Interviewer: The target is riboflavin synthase from Peptoniphilaceae, with this sequence: MFTGIVEEIGTLRKIEKRGDRLTIYVDSKLVLEDVKLGDSIATNGVCLTVTSFGADFFTADMMRVTAEKSALNSLVSGSKLNLERAVRPMDRLGGHILQGHVDTVGKVISKTPNKDGYLLEISVDDEFKTQFVAQGSIGLNGVSLTLANVSRNSFTVSLIPETLARTNLGNLDLGDGINVEFDVLGKYINRYFEFENESSKSKIDMEFLRKYGF

The starting minibinder is: GDYERRRRNYERLQALYSDFNRLHQVIQSAIYEAAGNPAKHRLFLELFGEYSALIFRFAGFVVEVVDHDNFDEALFQRIRRELRELAARVEANR

Predicted complex (target, then binder):
């Protein structure tokens, strides 16, 4: 369970391959202050389990297929990583929109100046076109943001100076991949009025919402 | 008719959802701005906790409307009012 408020920008030290598994080494400080083996740390919005740690780094293991479902394939040593420690299940912060489960990898298709920051436009595959709405919420590399504009296969967010200073979103360029997590509550509200066949409407109850931290 | 009622209910849910998302961004910005001030940072984390409790109640309301077509006007207005009051407290402490 994650708030979408980045605590620290860490740095990828290296990735080690071991067959169908990967171990990533992440340089960090703040998220290590109370770290224990088995803790969850969101890394660019991907929920990773800590397998080891030292004074200035932690490691996490993942399956290669998990990395392929996220923008982790494009990471290199020195890449900046948005880090957030998981909140405990009993914390009141547990009602947030980010689970650390990346739904897809979007692509940056436009980055234009806007006031003191940028307007960032992200494209997603056509199959996800119903997963977001204007003024809805979205997770981008573990950062919770509000959508400004929505098109069929793309959306825009406004990156303000504080977001640029405290996250890696200011480092994005055209063509870069970005981890996208769609907001469960927004999806649920949209299904209320969908007119496609009955199979596109799903029954969501308090148990489903509780599973996603509501 | 039934279509117009559901359309209106949908639009009202979306509007309140949008208001929640706006406050989330305001609190997030405040938390980032307070990074060098431990007392202010703790205060905004507590206000974010109140935000979380309120959006959880809104999620429950959404389930009642979407699954049971049960739009409780009094509850909707109470959630909306509480969100406005929380937003005012956030602004007062920035």
């Amino acid at each position: 369970m994650f708030t979408g408020i980045v605590e620290e920008i860490g740095t990828l030290r290296k990735i080690e391959k071991r067959g169908d598994r990967l171990t990533i080494y992440v340089d960090s400080k703040l998220v290590l202050e109370d770290v224990k083996l088995g803790d969850s740390i969101a890394t660019n919005g991907v929920c990773l389990t800590v397998t080891s740690f030292g004074a200035d780094f932690f490691t996490a293991d993942m399956m290669r297929v998990t990395a392929e479902k996220s923008a982790l394939n494009s990471l290199v040593s020195g890449s900046k990583l948005n880090l957030e420690r998981a909140v405990r299940p009993m914390d009141r912060l547990g009602g947030h929109i980010l689970q650390g489960h990346v739904d897809t990898v979007g692509k940056v298709i436009s980055k234009t100046p806007n006031k003191d920051g940028y307007l960032l436009e992200i494209s997603v595959d056509d199959e996800f076109k119903t997963q977001f709405v204007a003024q809805g919420s979205i997770g981008l590399n573990g950062v919770s943001l509000t959508l400004a504009n929505v098109s069929r296969n793309s959306f825009t967010v406004s990156l303000i100076p504080e977001t640029l200073a405290r996250t890696n979103l200011g480092n994005l360029d055209l063509g870069d991949g970005i981890n996208v997590e769609f907001d469960v509550l927004g999806k649920y509200i949209n299904r209320y009025f969908e007119f496609e066949n009955e199979s596109s409407k799903s029954k969501i109850d308090m148990e489903f919402l509780r599973k996603y931290g509501f | 008719g039934d279509y117009e009622r559901r359309r209106r209910n949908y639009e009202r849910l979306q509007a309140l959802y949008s208001d929640f998302n706006r406050l989330h961004q305001v609190i997030q910005s405040a938390i980032y701005e307070a990074a060098g001030n431990p007392a202010k940072h703790r205060l905004f984390l507590e206000l974010f906790g109140e935000y979380s409790a309120l959006i959880f109640r809104f999620a429950g309301f959404v389930v009642e409307v979407v699954d049971h077509d049960n739009f409780d006007e009094a509850l909707f207005q109470r959630i909306r009012r509480e969100l406005r009051e929380l937003a005012a407290r956030v602004e007062a402490n920035r």

Designer: All structures and binding effects here are computed, not measured, and may be mistaken.

Interviewer: What happens in the first step, with Leu13Arg and Ala35Ile in the binder?

Designer: Leu13, in helix 1, rests against target Ile189, and Ala35, in a loop, grazes target Arg166. The pair ranks far lower than the start, which remains the running best. No reliable bound structure emerges. A charge beside hydrophobic Ile189 may be costly, but either substitution could be responsible.

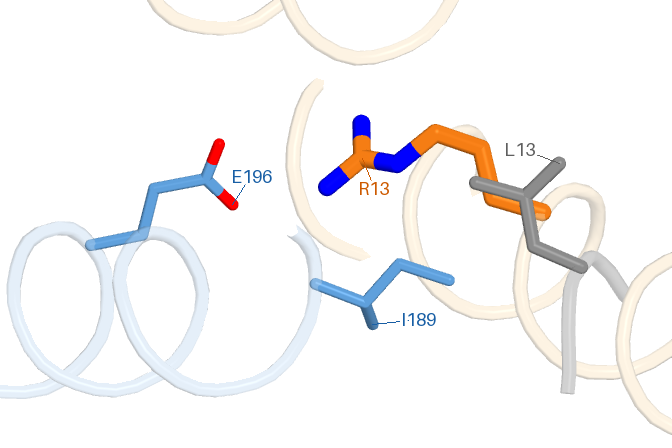
Binder Leu13Arg near target Ile189 and Glu196, with the old side chain gray, the new one orange and target residues blue. The close-ups each come from a single predicted structure, whose polar contacts are dashed; the discussion ignores those that don't recur across predictions.

Interviewer: What about Tyr10Arg with Arg22Glu, both in helix 1?

Designer: Tyr10 lies against target Ile189, Tyr192 and Phe193 and hydrogen-bonds to Asn190, while Arg22 only brushes target Thr146. The calculation disfavors this step and cannot place the binder with confidence. Losing an aromatic ring from that largely hydrophobic patch is a plausible cause, though it is not tested alone.

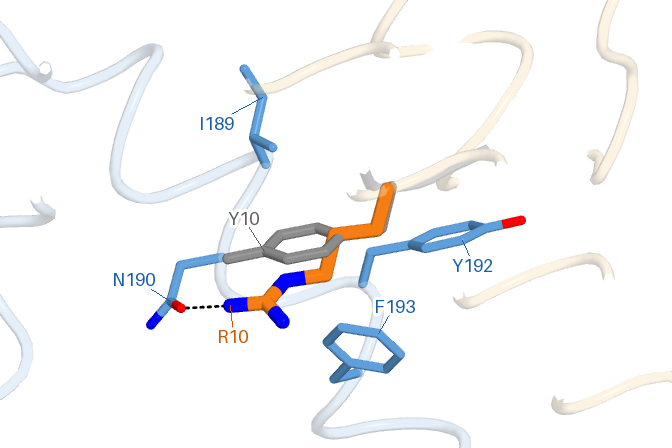
Binder Tyr10Arg with target Ile189, Asn190, Tyr192 and Phe193.

Interviewer: And Ser18Ala with Asp67Glu?

Designer: Ser18, in helix 1, just reaches target Gln135, and Asp67, in helix 2, hydrogen-bonds to target Tyr188. The variant ranks about level, so the start stays. Ala18 remains marginal, and Glu67 keeps the bond while leaning against that tyrosine, so the chemistry probably changes too little to matter.

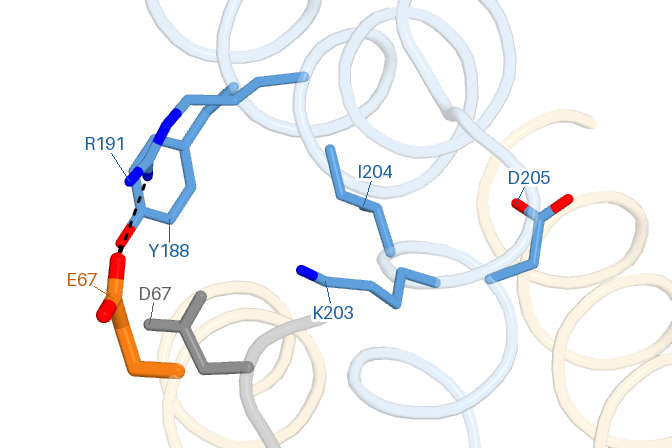
Binder Asp67Glu near target Tyr188, Arg191 and Lys203.

Interviewer: Suppose Ser18Ala comes with Leu45Arg?

Designer: Ser18 has that light contact with target Gln135, and Leu45, in helix 2, has no consistent partner. This pair ranks higher and becomes the running best. Arg45 forms a salt bridge with target Glu7, while Ala18 stays peripheral. The new charge pairing is the likelier explanation, although Leu45Arg is not tested by itself.

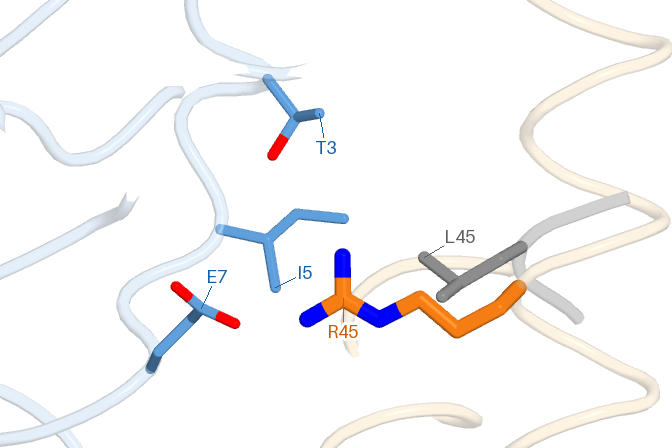
Binder Leu45Arg with target Thr3, Ile5 and Glu7.

Interviewer: What does His24Phe do?

Designer: In the running best, this helix 1 histidine hydrogen-bonds to the target backbone at Thr3 and touches Ser144. The ranking is essentially unchanged, and the substitution is not kept. Phe24 meets target Ile5 and Ser144, while binder Gln25 loses its bond to the target backbone. Added hydrophobic contact may offset lost polar contact.

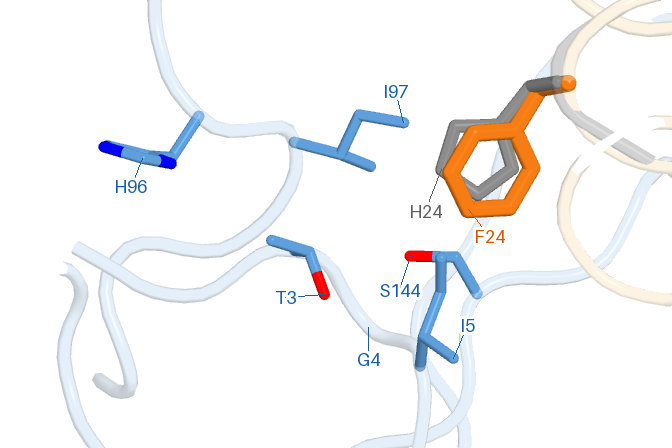
Binder His24Phe among target Thr3, Ile5, Ile97 and Ser144.

Interviewer: How do Tyr17Phe and Ala35Gln fare?

Designer: Tyr17, in helix 1, nestles against target Gly136, Asp183, Leu185, Gly186 and Ile189, hydrogen-bonding to Asp183 and the Ser137 backbone. Binder Ala35 skims target Arg166. The pair is strongly disfavored by the calculation, with no dependable binding arrangement. Phenylalanine lacks the hydroxyl for those bonds, which may explain it, but position 35 changes too.

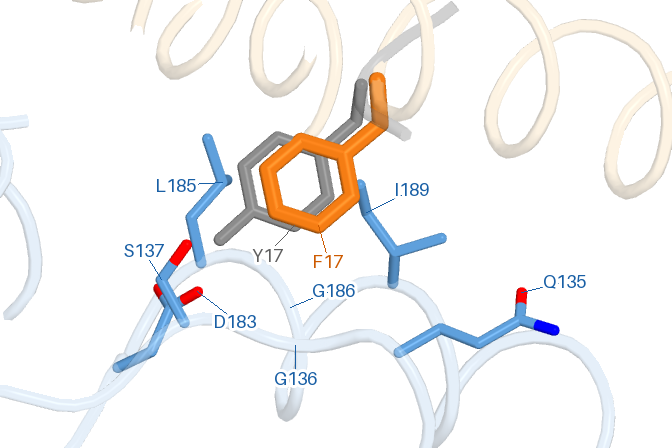
Binder Tyr17Phe with target Ser137, Asp183, Leu185 and Ile189.

Interviewer: What comes of Phe20Ile with Asp69Glu?

Designer: Phe20, in helix 1, makes no lasting target contact, and the loop residue Asp69 hydrogen-bonds to target Tyr192. This variant ranks lower. Ile20 still has no partner, Glu69 hardly reaches that tyrosine, and binder Gln25 and Tyr32 lose bonds to the target backbone. The longer acid may fit poorly, or replacing Phe20 may shift the helix.

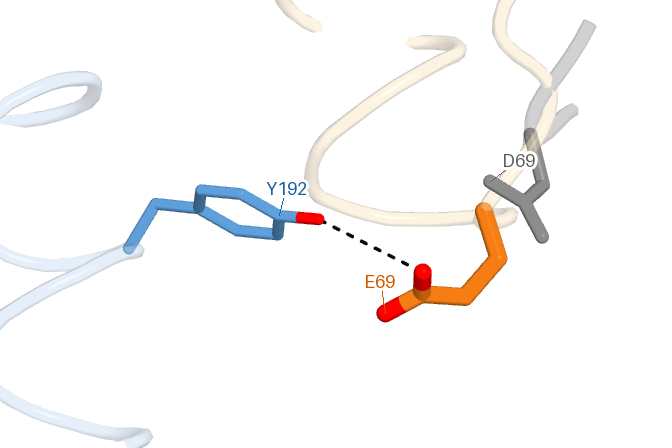
Binder Asp69Glu beside target Tyr192.

Interviewer: And Ile55Arg, in helix 2?

Designer: Ile55 sits against target Leu185. The substitution is favored by the calculation and joins Ser18Ala and Leu45Arg in the running best. Arg55 retains that contact, reaches target Ile97 and forms a salt bridge with target Asp183. Arginine seems to suit this mixed surface, laying its carbon chain along hydrophobic residues while its charged tip meets the acid.

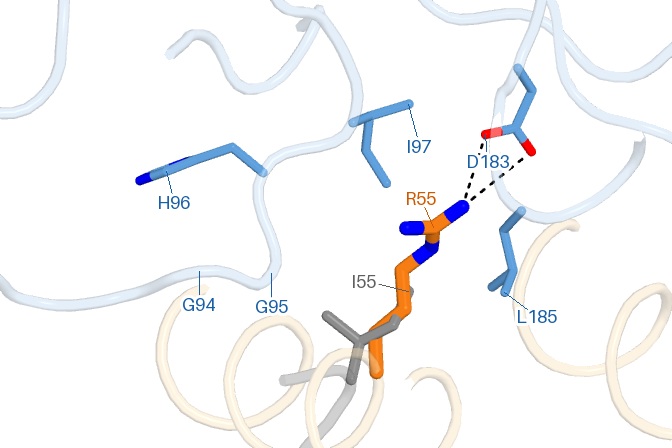
Binder Ile55Arg with target Ile97, Asp183 and Leu185.

Interviewer: Where does Leu13Ile with Tyr17His land?

Designer: Both original residues touch target Ile189, and Tyr17 also bonds to target Ser137 and Asp183. The pair ranks lower than the running best. Ile13 keeps its contact. His17 still bonds to target Asp183 and touches Leu185 and Ile189, but loses Gly136, Ser137 and Gly186. The smaller ring probably fills the site less well, though Ile13 may contribute.

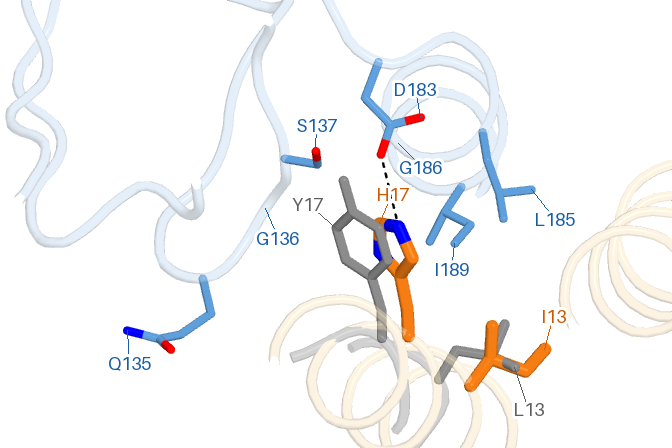
Binder Tyr17His and Leu13Ile near target Ser137, Asp183, Leu185 and Ile189.

Interviewer: What about Arg6Glu with Tyr17Gln?

Designer: Arg6, in helix 1, leans on target Tyr192, and Tyr17 occupies its site by target Asp183. This step ranks far lower. Glu6 gains a salt bridge to target Lys201. Gln17 keeps the Asp183 bond but none of the ring's other contacts. That suggests the bond alone cannot replace tyrosine, although the effects of the two substitutions are not separated.

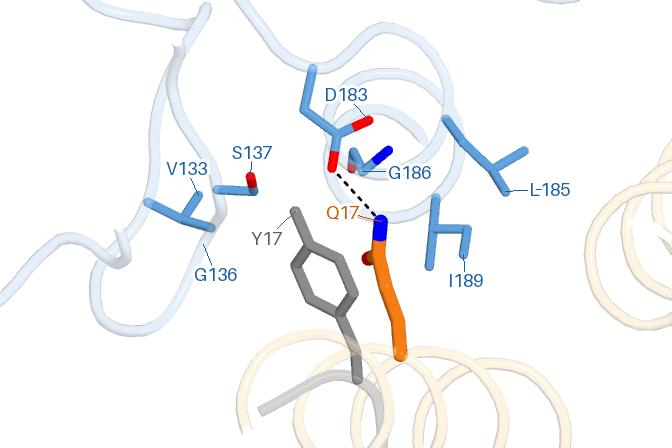
Binder Tyr17Gln with target Gly136, Ser137, Asp183 and Leu185.

Interviewer: How does the calculation treat Tyr32Lys with Val66Asp?

Designer: Tyr32, in helix 1, contacts target Ile5, Glu162, Thr163 and Arg166 and bonds to the Val6 backbone. Val66, in helix 2, lies against target Tyr188 and Tyr192. The calculation strongly disfavors the pair and gives no trustworthy complex. Both substitutions put charges where uncharged side chains fit against the target, so either could be disruptive.

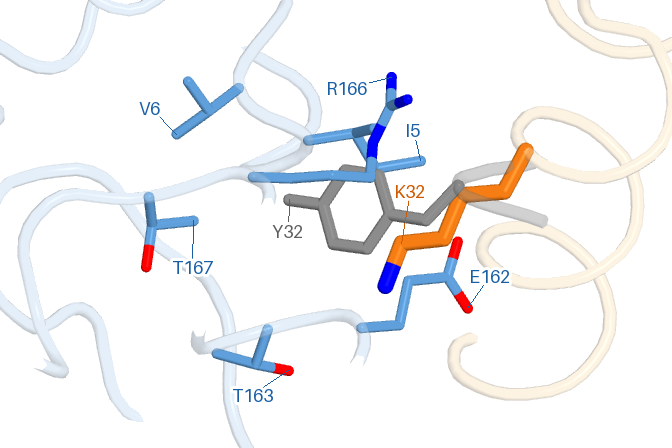
Binder Tyr32Lys among target Ile5, Val6, Glu162 and Arg166.

Interviewer: And Gln14Arg with Ser52Ala?

Designer: Gln14, in helix 1, touches target Ile189 and bonds to Asn190, while Ser52, in helix 2, meets target Gly95. The result is roughly a tie, so neither is carried forward. Arg14 touches target Val133 and Ile189 and bonds to the Ala134 backbone instead, and Ala52 keeps the glycine contact. It looks like an even trade.

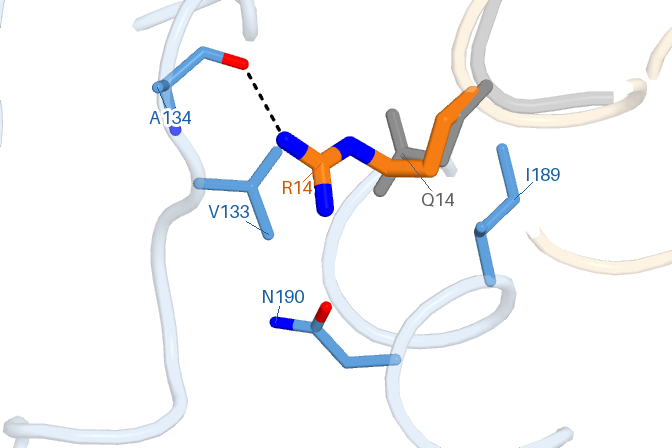
Binder Gln14Arg with target Val133, Ala134, Ile189 and Asn190.

Interviewer: What happens with Glu33Ala and Val63Leu?

Designer: Glu33, in helix 1, sits against target Glu162, another negative charge. Val63, in helix 2, touches target Tyr188. The pair ranks higher, and both enter the running best. Ala33 scarcely meets the target's acid, and Leu63 keeps the tyrosine contact. Relief of repulsion is a plausible reason, but the larger leucine may also fit better.

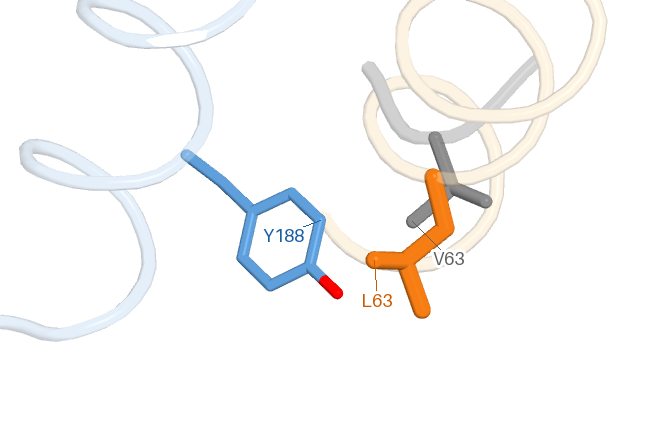
Binder Val63Leu beside target Tyr188.

Interviewer: How about His24Val with Gln28Thr, in helix 1?

Designer: His24 now touches target Ile97 and bonds to Ser144, while Gln28 touches target Ile5 and bonds to the Ser144 backbone. This step is disfavored by the calculation. Both bonds disappear, and the new residues only graze their isoleucine neighbors. They are probably too short, and their branching near the backbone also tends to suit helices less well.

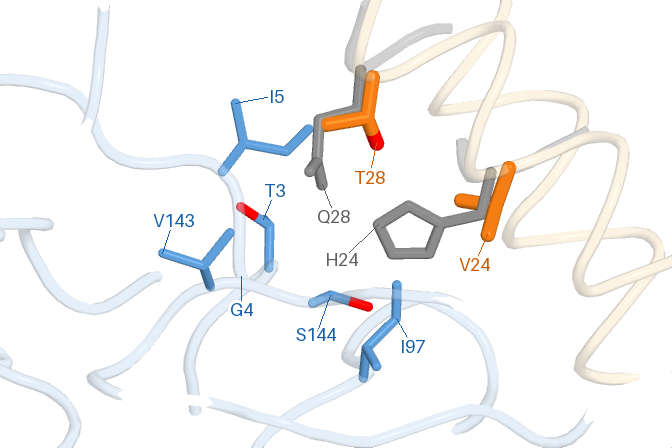
Binder His24Val and Gln28Thr with target Ile5, Ile97 and Ser144.

Interviewer: What does Tyr17Leu do alone?

Designer: Tyr17 still links target Ser137 and Asp183 while covering the surface around Leu185. The variant ranks far lower. Leu17 touches target Leu185 and Ile189 but loses the hydrogen bonds and glycine contacts. This step isolates position 17 and suggests that hydrophobic contact alone is not enough there.

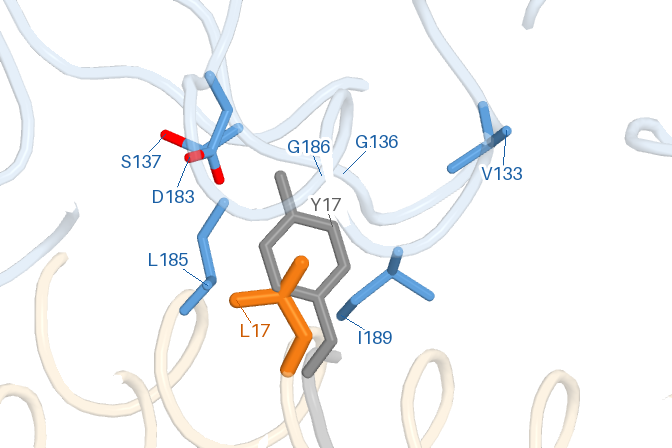
Binder Tyr17Leu near target Ser137, Asp183, Leu185 and Ile189.

Interviewer: And Ala18Tyr with Asn21Ile, also in helix 1?

Designer: Ala18 now rests on target Gln135. Asn21 bonds to that residue's backbone, touches target Ser137 and bonds through its own backbone to target Thr146. The pair is strongly disfavored by the calculation. Tyr18 keeps its neighbor, and Ile21 meets target Gly136, Ser137 and Thr146 without hydrogen bonds. Covering polar groups without pairing them may be costly, as may the bulk of Tyr18.

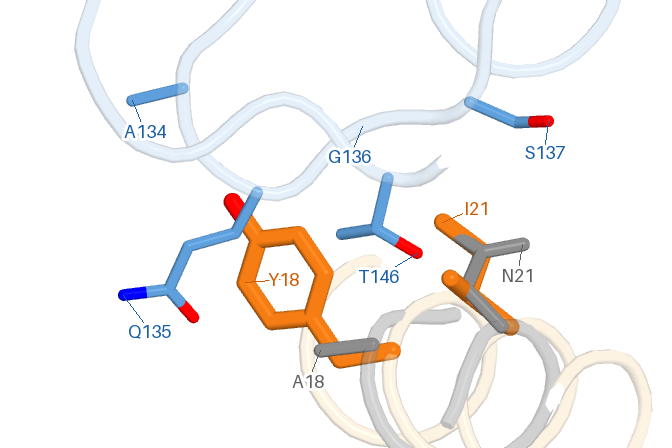
Binder Asn21Ile and Ala18Tyr with target Gln135, Gly136, Ser137 and Thr146.

Interviewer: Which design is best overall?

Designer: The one carrying Ser18Ala, Glu33Ala, Leu45Arg, Ile55Arg and Val63Leu. It ranks far higher than the start, and its interface is predicted with confidence. Its sequence is: GDYERRRRNYERLQALYADFNRLHQVIQSAIYAAAGNPAKHRLFRELFGEYSALRFRFAGFVLEVVDHDNFDEALFQRIRRELRELAARVEANR

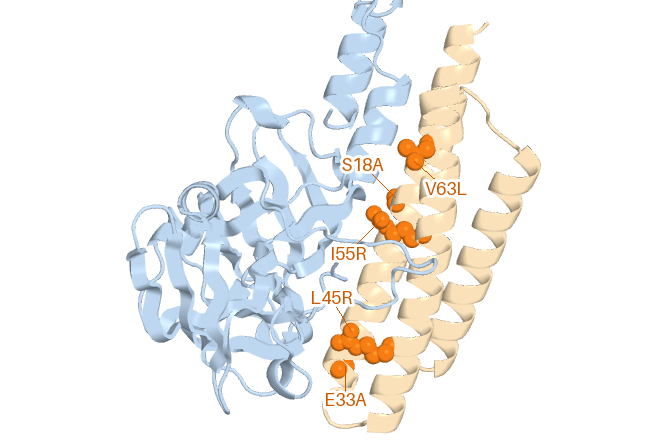
The whole final complex, with the target pale blue, the binder pale orange and side chains that differ from the start as orange spheres.

Interviewer: So what does this target want from a binder?

Designer: The predictions favor tyrosine at binder position 17, apparently because it combines a ring against target Leu185 and Ile189 with bonds to Ser137 and Asp183. Along helix 1, they favor keeping the hydrogen-bonding Asn21 and Gln28 and the aromatic Tyr10 and Tyr32, with histidine or phenylalanine at 24. Binder positions 13, 63 and 66 appear to suit hydrophobic residues facing target Ile189, Tyr188 and Tyr192. Much of this rests on paired substitutions.

For charge, the clearest preference is binder Arg55 beside target Asp183. Favored pairs also put a small neutral residue at 33, near target Glu162, and arginine at 45, although its bridge to target Glu7 is absent from the final model. The predictions argue against replacing Tyr17, putting charges into the hydrophobic contacts around target Tyr188 to Phe193, and removing the polar side chains that reach the target's backbone.